User: The target is an acetyltransferase from Amedibacterium intestinale, possibly just one domain, and the binder is a 94-residue minibinder.

Target: MKKKIDLEIRPYVEADLKIILQLFKDTIYTVNKKDYDSKQLAAWVEGMNVEKFKTSLLCHETLVACINHQIVGFADMDKTGYLDHLYVHKDHQRKGIASALCDALEKQSKALGFETHSSITACRFFEKRGYKIIKKQEVLRNDTYLTNFVMKKENFTILKK

Starting binder: GGNRKEMKKMIEKMLKIVMKLKIKFQKIEDKLQAKFQKLADKMSEVRMSNMDDDKKFKKKLKLIKKLDVVSKKMDVVEKIQIILFYIERFLNNQ

Here is the predicted structure of the unmutated complex.
Amino acid sequence: MKKKIDLEIRPYVEADLKIILQLFKDTIYTVNKKDYDSKQLAAWVEGMNVEKFKTSLLCHETLVACINHQIVGFADMDKTGYLDHLYVHKDHQRKGIASALCDALEKQSKALGFETHSSITACRFFEKRGYKIIKKQEVLRNDTYLTNFVMKKENFTILKK
Amino acid sequence: GGNRKEMKKMIEKMLKIVMKLKIKFQKIEDKLQAKFQKLADKMSEVRMSNMDDDKKFKKKLKLIKKLDVVSKKMDVVEKIQIILFYIERFLNNQ
């Protein structure tokens, strides 16, 4: 028996920032711990500049996912089609929330293609969405190297116009 | 009588003007898309560069502002193209 999820996708507002920051932190320390060690997770969380993060969310197309009026995920994409953030709460994994956020951002985008710098954890998700790995890279953050993958796909909806 | 002949002549003139405008705005759209892509390529270069995080962030904000200007111009062109589509449809239904 399938349980129906009452999922709402809405624009980010500045009042969401506090919850978004906690979601970012909690997701990294729980979901990403299977692919990154504790030093890397700490560097990822503590290396984030809150003012730059806030500015990015305001400058990008930023969406939040809600269940029962509680924020359970967020994502943002810039005008070039670069997916900067995609985070879903640990207790709401595998419910299609990440896909719903990506679908909404891609549908609104006029970019000819999409790009993301995917964590190790998220690579298979992006591959299933049609992204291809272009290169593996090491990014220095708080004196610690973190692995991610440059992944890209074309926006066939726009290209078929 | 003669009024129908003059009406058809006017509609044909209007359709010719609409066609010329459609070509003109398509060329403008193509130029704006090229400019947008050049800015997007620069953004990708900044993201992958070795510059320090503060400099990279400032460059990205500068490029975002330029992309916003081009995007707004592209939106105006799209609205004009939609208007031209409806004018052409109206004239063809006369």
């Amino acid at each position: 028996m399938k349980k129906k999820i009452d999922l709402e996708i809405r624009p980010y507002v500045e009042a969401d920032l506090k919850i978004i920051l906690q979601l970012f932190k909690d997701t990294i320390y729980t979901v990403n711990k299977k692919d990154y060690d504790s030093k890397q997770l700490a560097a990822w969380v503590e290396g984030m500049n809150v003012e730059k993060f806030k500015t990015s969310l305001l400058c990008h197309e930023t969406l939040v996912a809600c269940i029962n009026h509680q924020i359970v995920g967020f994502a943002d994409m810039d005008k070039t089609g670069y997916l900067d953030h995609l985070y879903v709460h640990k207790d709401h994994q595998r419910k299609g929330i990440a896909s719903a956020l990506c679908d909404a951002l891609e549908k609104q985008s006029k970019a000819l293609g999409f790009e993301t710098h995917s964590s190790i954890t998220a690579c298979r998700f992006f591959e299933k969405r049609g992204y291809k790995i272009i290169k593996k890279q090491e990014v220095l953050r708080n004196d610690t190297y973190l692995t991610n993958f440059v992944m890209k796909k074309e926006n066939f909806t726009i290209l078929k116009k | 009588g003669g009024n129908r002949k003059e009406m058809k002549k006017m509609i044909e003139k209007m359709l010719k003007i609409v066609m010329k405008l459609k070509i003109k705005f398509q060329k403008i759209e193509d130029k704006l898309q090229a400019k947008f892509q050049k800015l997007a390529d620069k953004m990708s270069e900044v993201r992958m560069s070795n510059m320090d995080d503060d400099k990279k962030f400032k460059k990205k904000l500068k490029l975002i502002k330029k992309l916003d200007v081009v995007s707004k111009k592209m939106d105006v062109v799209e609205k004009i193209q939609i208007i031209l589509f409806y004018i052409e449809r109206f004239l063809n239904n006369q």

What is the site like?

Advisor: It spans helix residues such as the target's K52 and T55, strand residues such as E115 and V150, and loops carrying D78, K79, T80 and K110. All structures and outcomes here are computed, so experiments might disagree.

User: The first round makes Q37I and D53N in the binder. Q37 grazes the target's L112, and D53 its K52. What happens?

Advisor: The pair is predicted to weaken binding, so the starting design remains the parent. Both positions stay peripheral, N53 also brushes L140, and the binder shifts. These contacts offer no clear explanation.

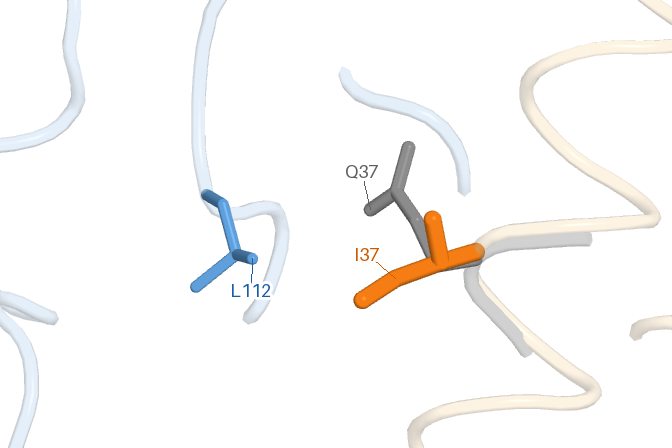
Q37I beside L112, with the old side chain gray, the new one orange and target residues blue. Here and below, any dashes link polar atoms that lie close in one sampled model; only those that persist from model to model count as bonds in the text.

User: What about I64L with L67A? In helix 2, I64 rests on the target's C59, while L67 skims K79 and T80.

Advisor: This design is predicted to bind more tightly and becomes the parent. L64 lies against D78, and A67 stays marginal. The binder's Q33 gains L112 and its F36 gains T80 and A111, though S71 leaves K79. Less bulk may let the helices settle closer.

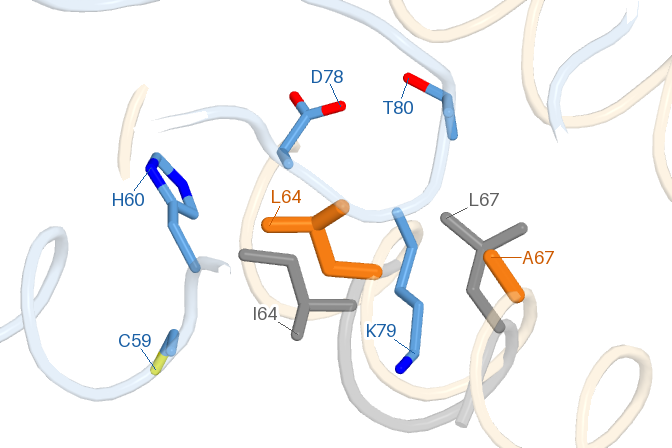
I64L and L67A near C59, D78, K79 and T80.

User: And M48L, where helix 1 meets the target's V150?

Advisor: It is predicted to be harmless, but the parent stays. Leucine only brushes H117, K135, Q137 and V150, so methionine's contact seems dispensable.

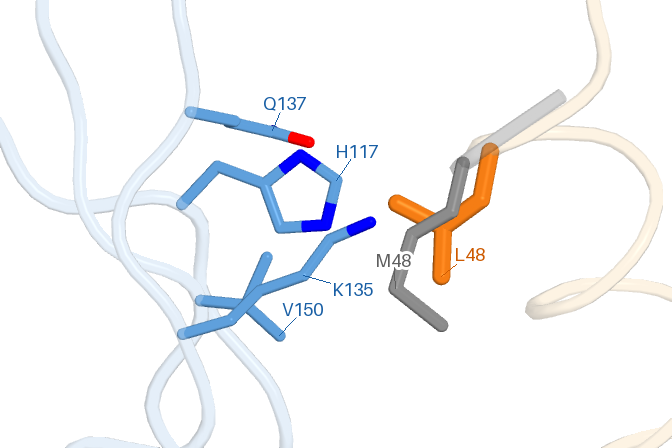
M48L with H117, K135, Q137 and V150.

User: Suppose M48L comes with S71D, E78M and I82K. M48 touches V150, S71 touches K110, E78 forms a salt bridge with K110, and I82 has no lasting partner.

Advisor: Together they are predicted to strengthen binding, and all carry forward. D71 forms salt bridges with K79 and K110, M78 lies against K110, L48 stays marginal and K82 is free. The binder's F36 loses T80. An acid between lysines plausibly helps, though S71D is not isolated.

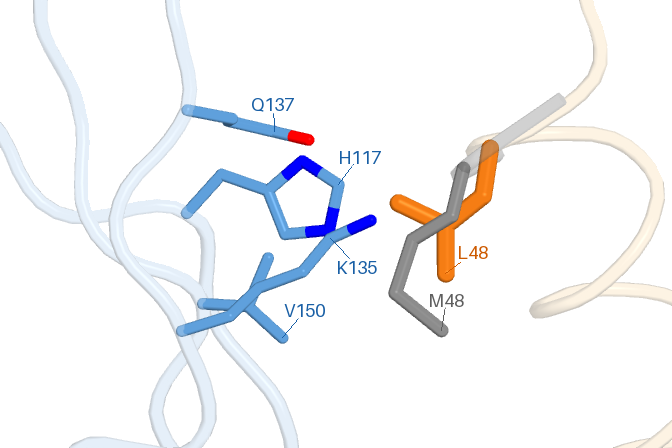
M48L among H117, K135, Q137 and V150.

User: How about D54E and F57E? D54 pairs with the target's K52, and F57 covers K52 and T55.

Advisor: Binding is predicted to weaken greatly, and the parent stands. No reliable bound arrangement emerges. Swapping a ring for a charge may remove needed nonpolar contact, but the longer acid at 54 could contribute.

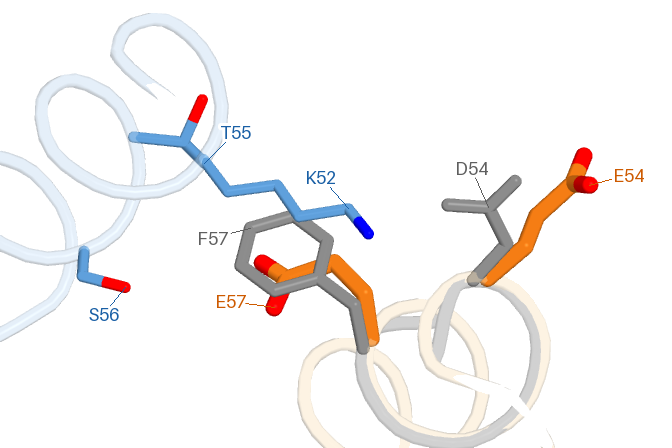
F57E and D54E overlaid on the parent's pose, near K52, T55 and S56.

User: What does M43L do in helix 1, where methionine meets the target's T80?

Advisor: Predicted binding is essentially unchanged, so it is not kept. Leucine also meets T80, apparently serving equally well.

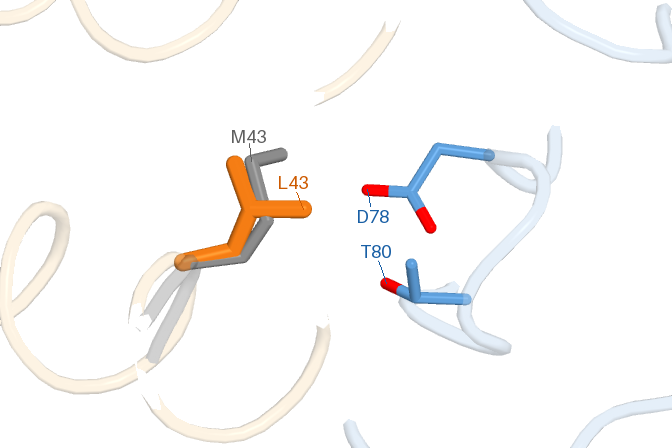
M43L beside D78 and T80.

User: And F36L? That helix 1 ring sits against the target's K79, K110 and A111.

Advisor: It is predicted to be helpful and joins the parent. L36 keeps K110 and trades K79 and A111 for T80. A smaller hydrophobic side chain probably fits better between these loops.

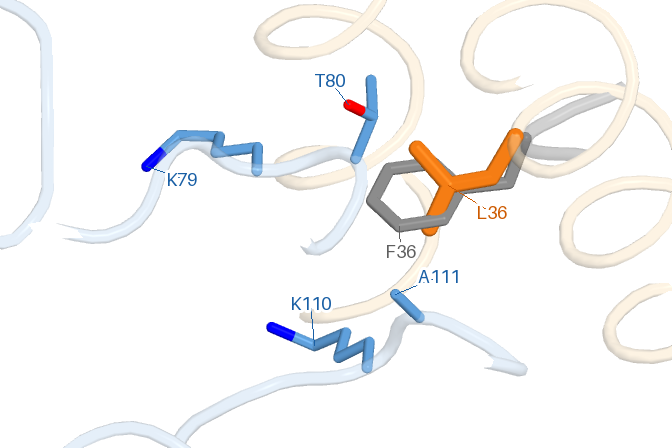
F36L among K79, T80, K110 and A111.

User: What about Q33E? Q33 touches the target's L112 and hydrogen-bonds to the backbone of K110.

Advisor: The mutation is predicted to be neutral and is set aside. E33 keeps L112 but loses the hydrogen bond, which therefore seems optional.

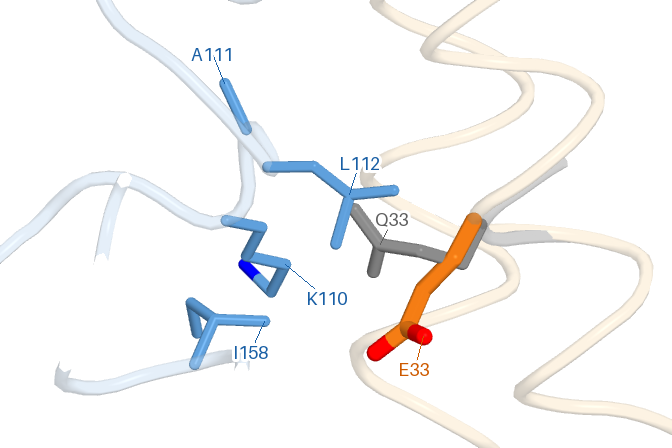
Q33E near K110, A111 and L112.

User: Take K8R, L48N, L64R and D71E. K8 has no steady partner, L48 skims the strands around V150, L64 touches D78, and D71 bridges K79 and K110.

Advisor: This variant is predicted to bind much more weakly and is dropped. R8 stays free, N48 grazes H117 and Q137, E71 keeps the bridges, and R64 moves to H60. The binder's A67 gains K79. Arginine may fit poorly near the lysine-bearing loop, but no single cause is established.

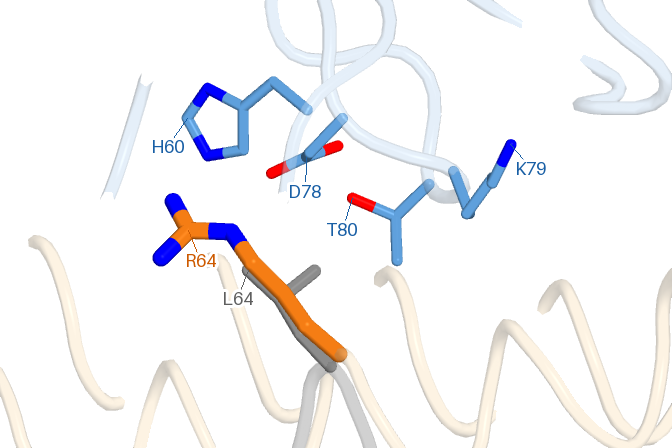
L64R near H60, D78, K79 and T80.

User: What of L36Y with F57A? L36 contacts the target's T80 and K110, and F57 its K52 and T55.

Advisor: They are predicted to be very harmful, leaving the parent in place. The complex has no dependable pose. Tyrosine may crowd the loops, alanine may leave the target's helix uncovered, or both.

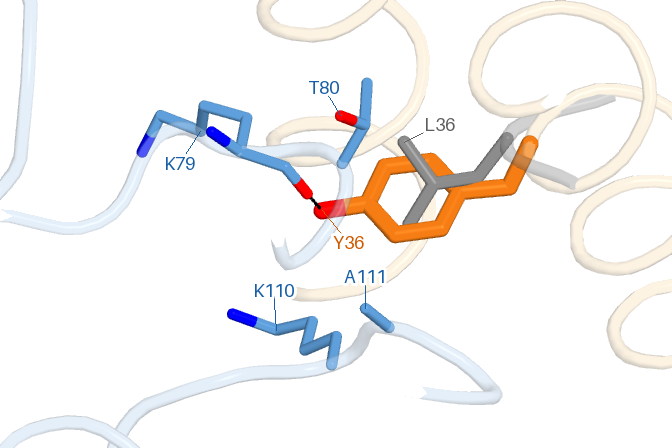
L36Y with K79, T80, K110 and A111.

User: And D68N, whose aspartate now only grazes the target's K79?

Advisor: It is predicted to be harmless and is not adopted. Asparagine grazes K79 too, so charge seems unimportant here.

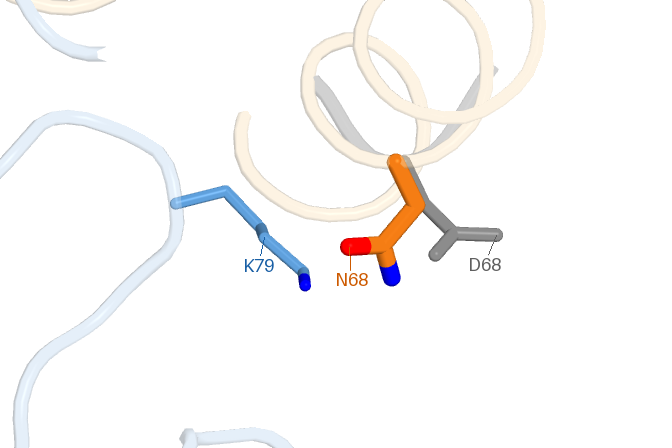
D68N beside K79.

User: How do F57Y and A67Q fare? F57 lies on K52 and T55, while A67 skims K79 and T80.

Advisor: Predicted binding weakens sharply, so neither is kept. Y57 retains its partners and hydrogen-bonds to T55. Q67 presses on D78, K79 and T80, hydrogen-bonding to D78 and K79's backbone. However, the binder loses its L36–K110, S44–E115 and L61–T55 contacts. The added bulk may displace the helices.

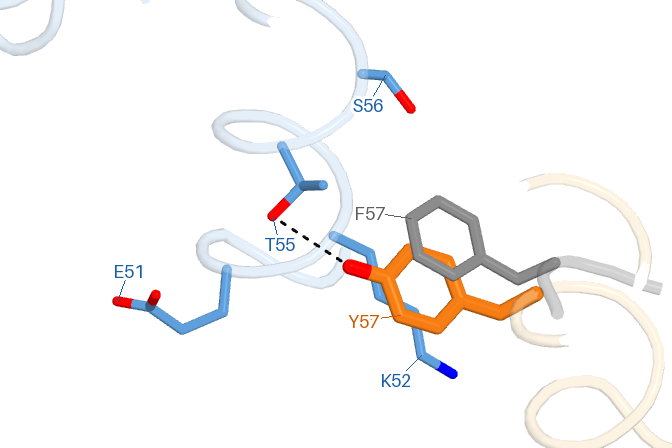
F57Y near E51, K52, T55 and S56.

User: Consider A40M, L48M, D54N and L64I. A40 touches T80, L48 brushes the strands, D54 pairs with K52, and L64 touches D78.

Advisor: The set is predicted to weaken binding, and the parent holds. M40 extends from T80 to G113, F114 and E115, M48 regains V150, and I64 keeps D78. N54 has a hydrogen bond to K52 in place of the salt bridge. That lost charge or crowding at 40 could be responsible.

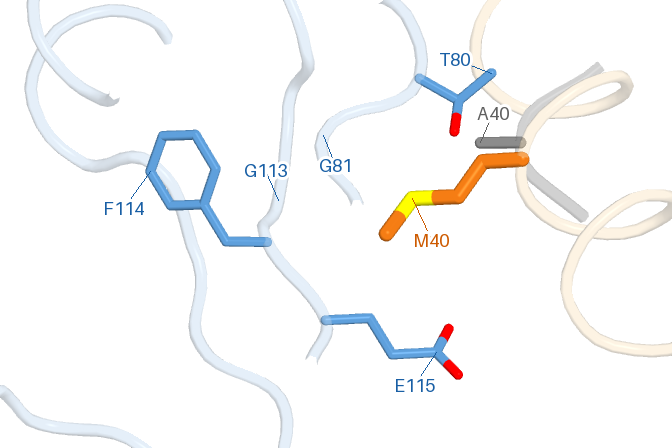
A40M with T80, G113, F114 and E115.

User: What about R47H with L64R? R47 lies against the target's Y82 and H117 and forms a salt bridge with E115. L64 touches D78.

Advisor: They are predicted to weaken binding severely and are discarded. No trustworthy pose is found. Histidine, shorter and mostly uncharged, probably cannot replace the bridge, but R64 also appeared in an earlier setback.

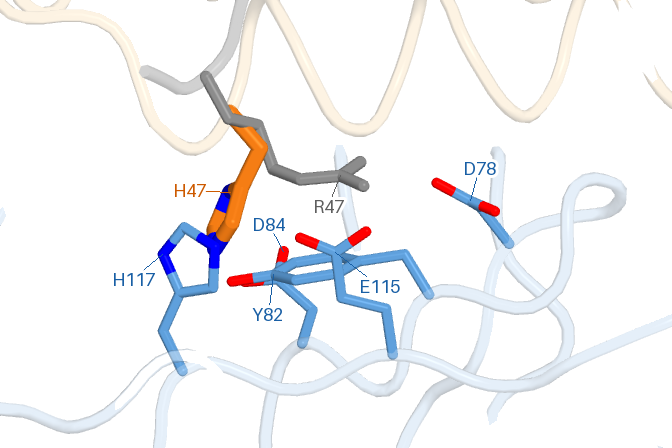
R47H overlaid on the parent's pose, near Y82, E115 and H117.

User: And L64G alone, removing the side chain that touches D78?

Advisor: It is predicted to make little difference, so the parent stays. G64 has no steady contact, suggesting that leucine's packing is not essential.

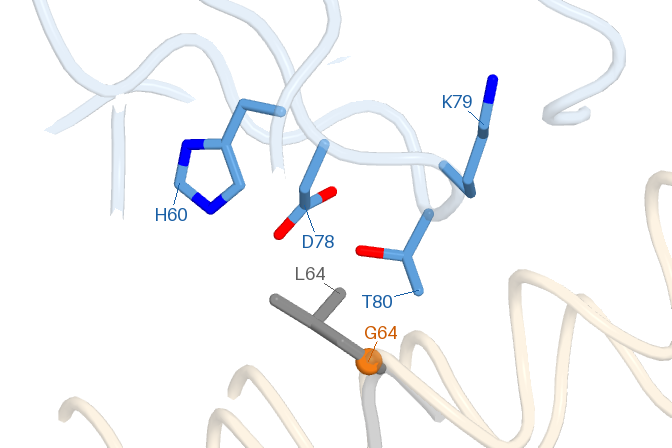
L64G near H60, D78, K79 and T80.

User: What if L64G comes with M78E? The binder's L64 touches the target's D78, and its M78 touches K110.

Advisor: Binding is predicted to stay about level, and neither is retained. G64 loses contact, as does the binder's L61 with T55. E78 keeps K110 and adds a salt bridge to K161, so either side chain appears acceptable there.

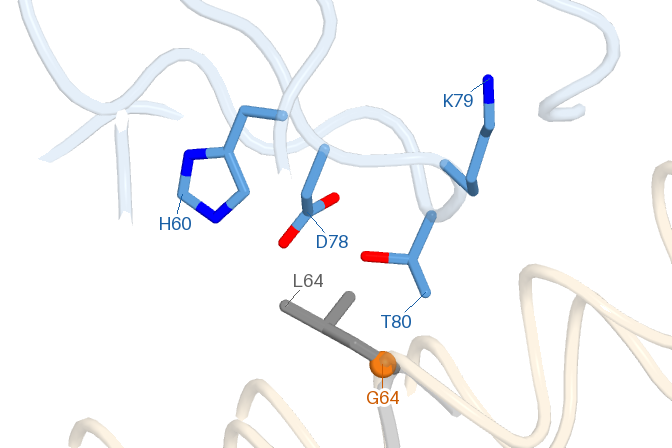
L64G with H60, D78, K79 and T80.

User: And D68V, at that glancing contact with K79?

Advisor: It is predicted to be harmless, without replacing the parent. Valine still just skims K79, while the binder's L64 gains C59 and K79. Position 68 seems too peripheral to matter much.

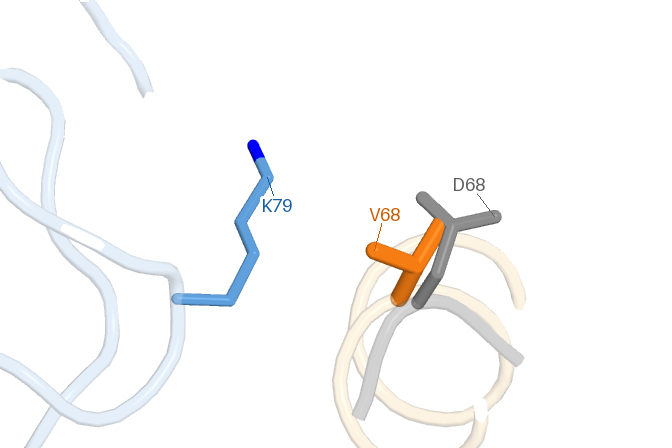
D68V beside K79.

User: How about L36Q, Q37N, L64Q and D71E? L36 contacts T80 and K110, Q37 grazes L112, L64 touches D78, and D71 bridges K79 and K110.

Advisor: This design is predicted to bind far more weakly and is dropped. N37 meets L112, and Q64 hydrogen-bonds to the backbones of C59 and K79. Yet Q36 only brushes K79, E71 loses its bridge to K110, and the binder's Q33 and M74 leave K110. Loosening around that lysine is a likely cause.

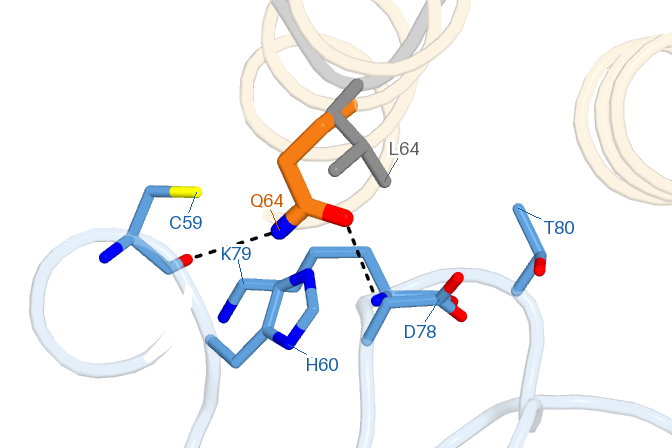
L64Q among C59, H60, D78, K79 and T80.

User: Which design is best overall?

Advisor: The parent formed in round seven, carrying F36L, M48L, I64L, L67A, S71D, E78M and I82K. It is predicted to bind far more tightly than the start, with a confidently modelled interface.

Final binder: GGNRKEMKKMIEKMLKIVMKLKIKFQKIEDKLQAKLQKLADKMSEVRLSNMDDDKKFKKKLKLLKKADVVDKKMDVVMKIQKILFYIERFLNNQ

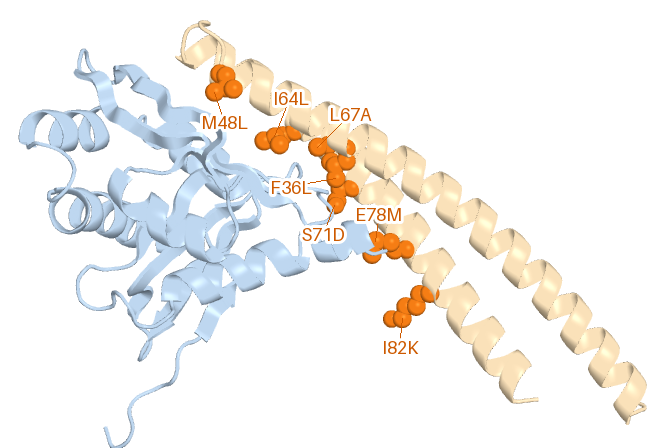
The final complex, with the target pale blue, the binder pale orange and changed side chains as orange spheres.

User: What does this target want from a binder?

Advisor: The predictions favor surrounding the target's K110 with acids and nonpolar side chains: the binder's D71, which also reaches K79, D75, M74 and L36. Leucine over phenylalanine at 36 is the only gain traced to a single mutation.

They also favor keeping the binder's R47 against E115, D54 against K52, F57 over K52 and T55, and small residues at 40 and 67, though this evidence comes from combined mutations. Positions 33, 43, 48, 68 and 78 tolerate the conservative or peripheral swaps described, and 64 accepts glycine.

The predictions argue against replacing F57, polar residues at 36, long polar ones at 64, and lengthening D71, again without isolating any of them. New hydrogen bonds are no guarantee of tighter predicted binding when existing contacts are lost.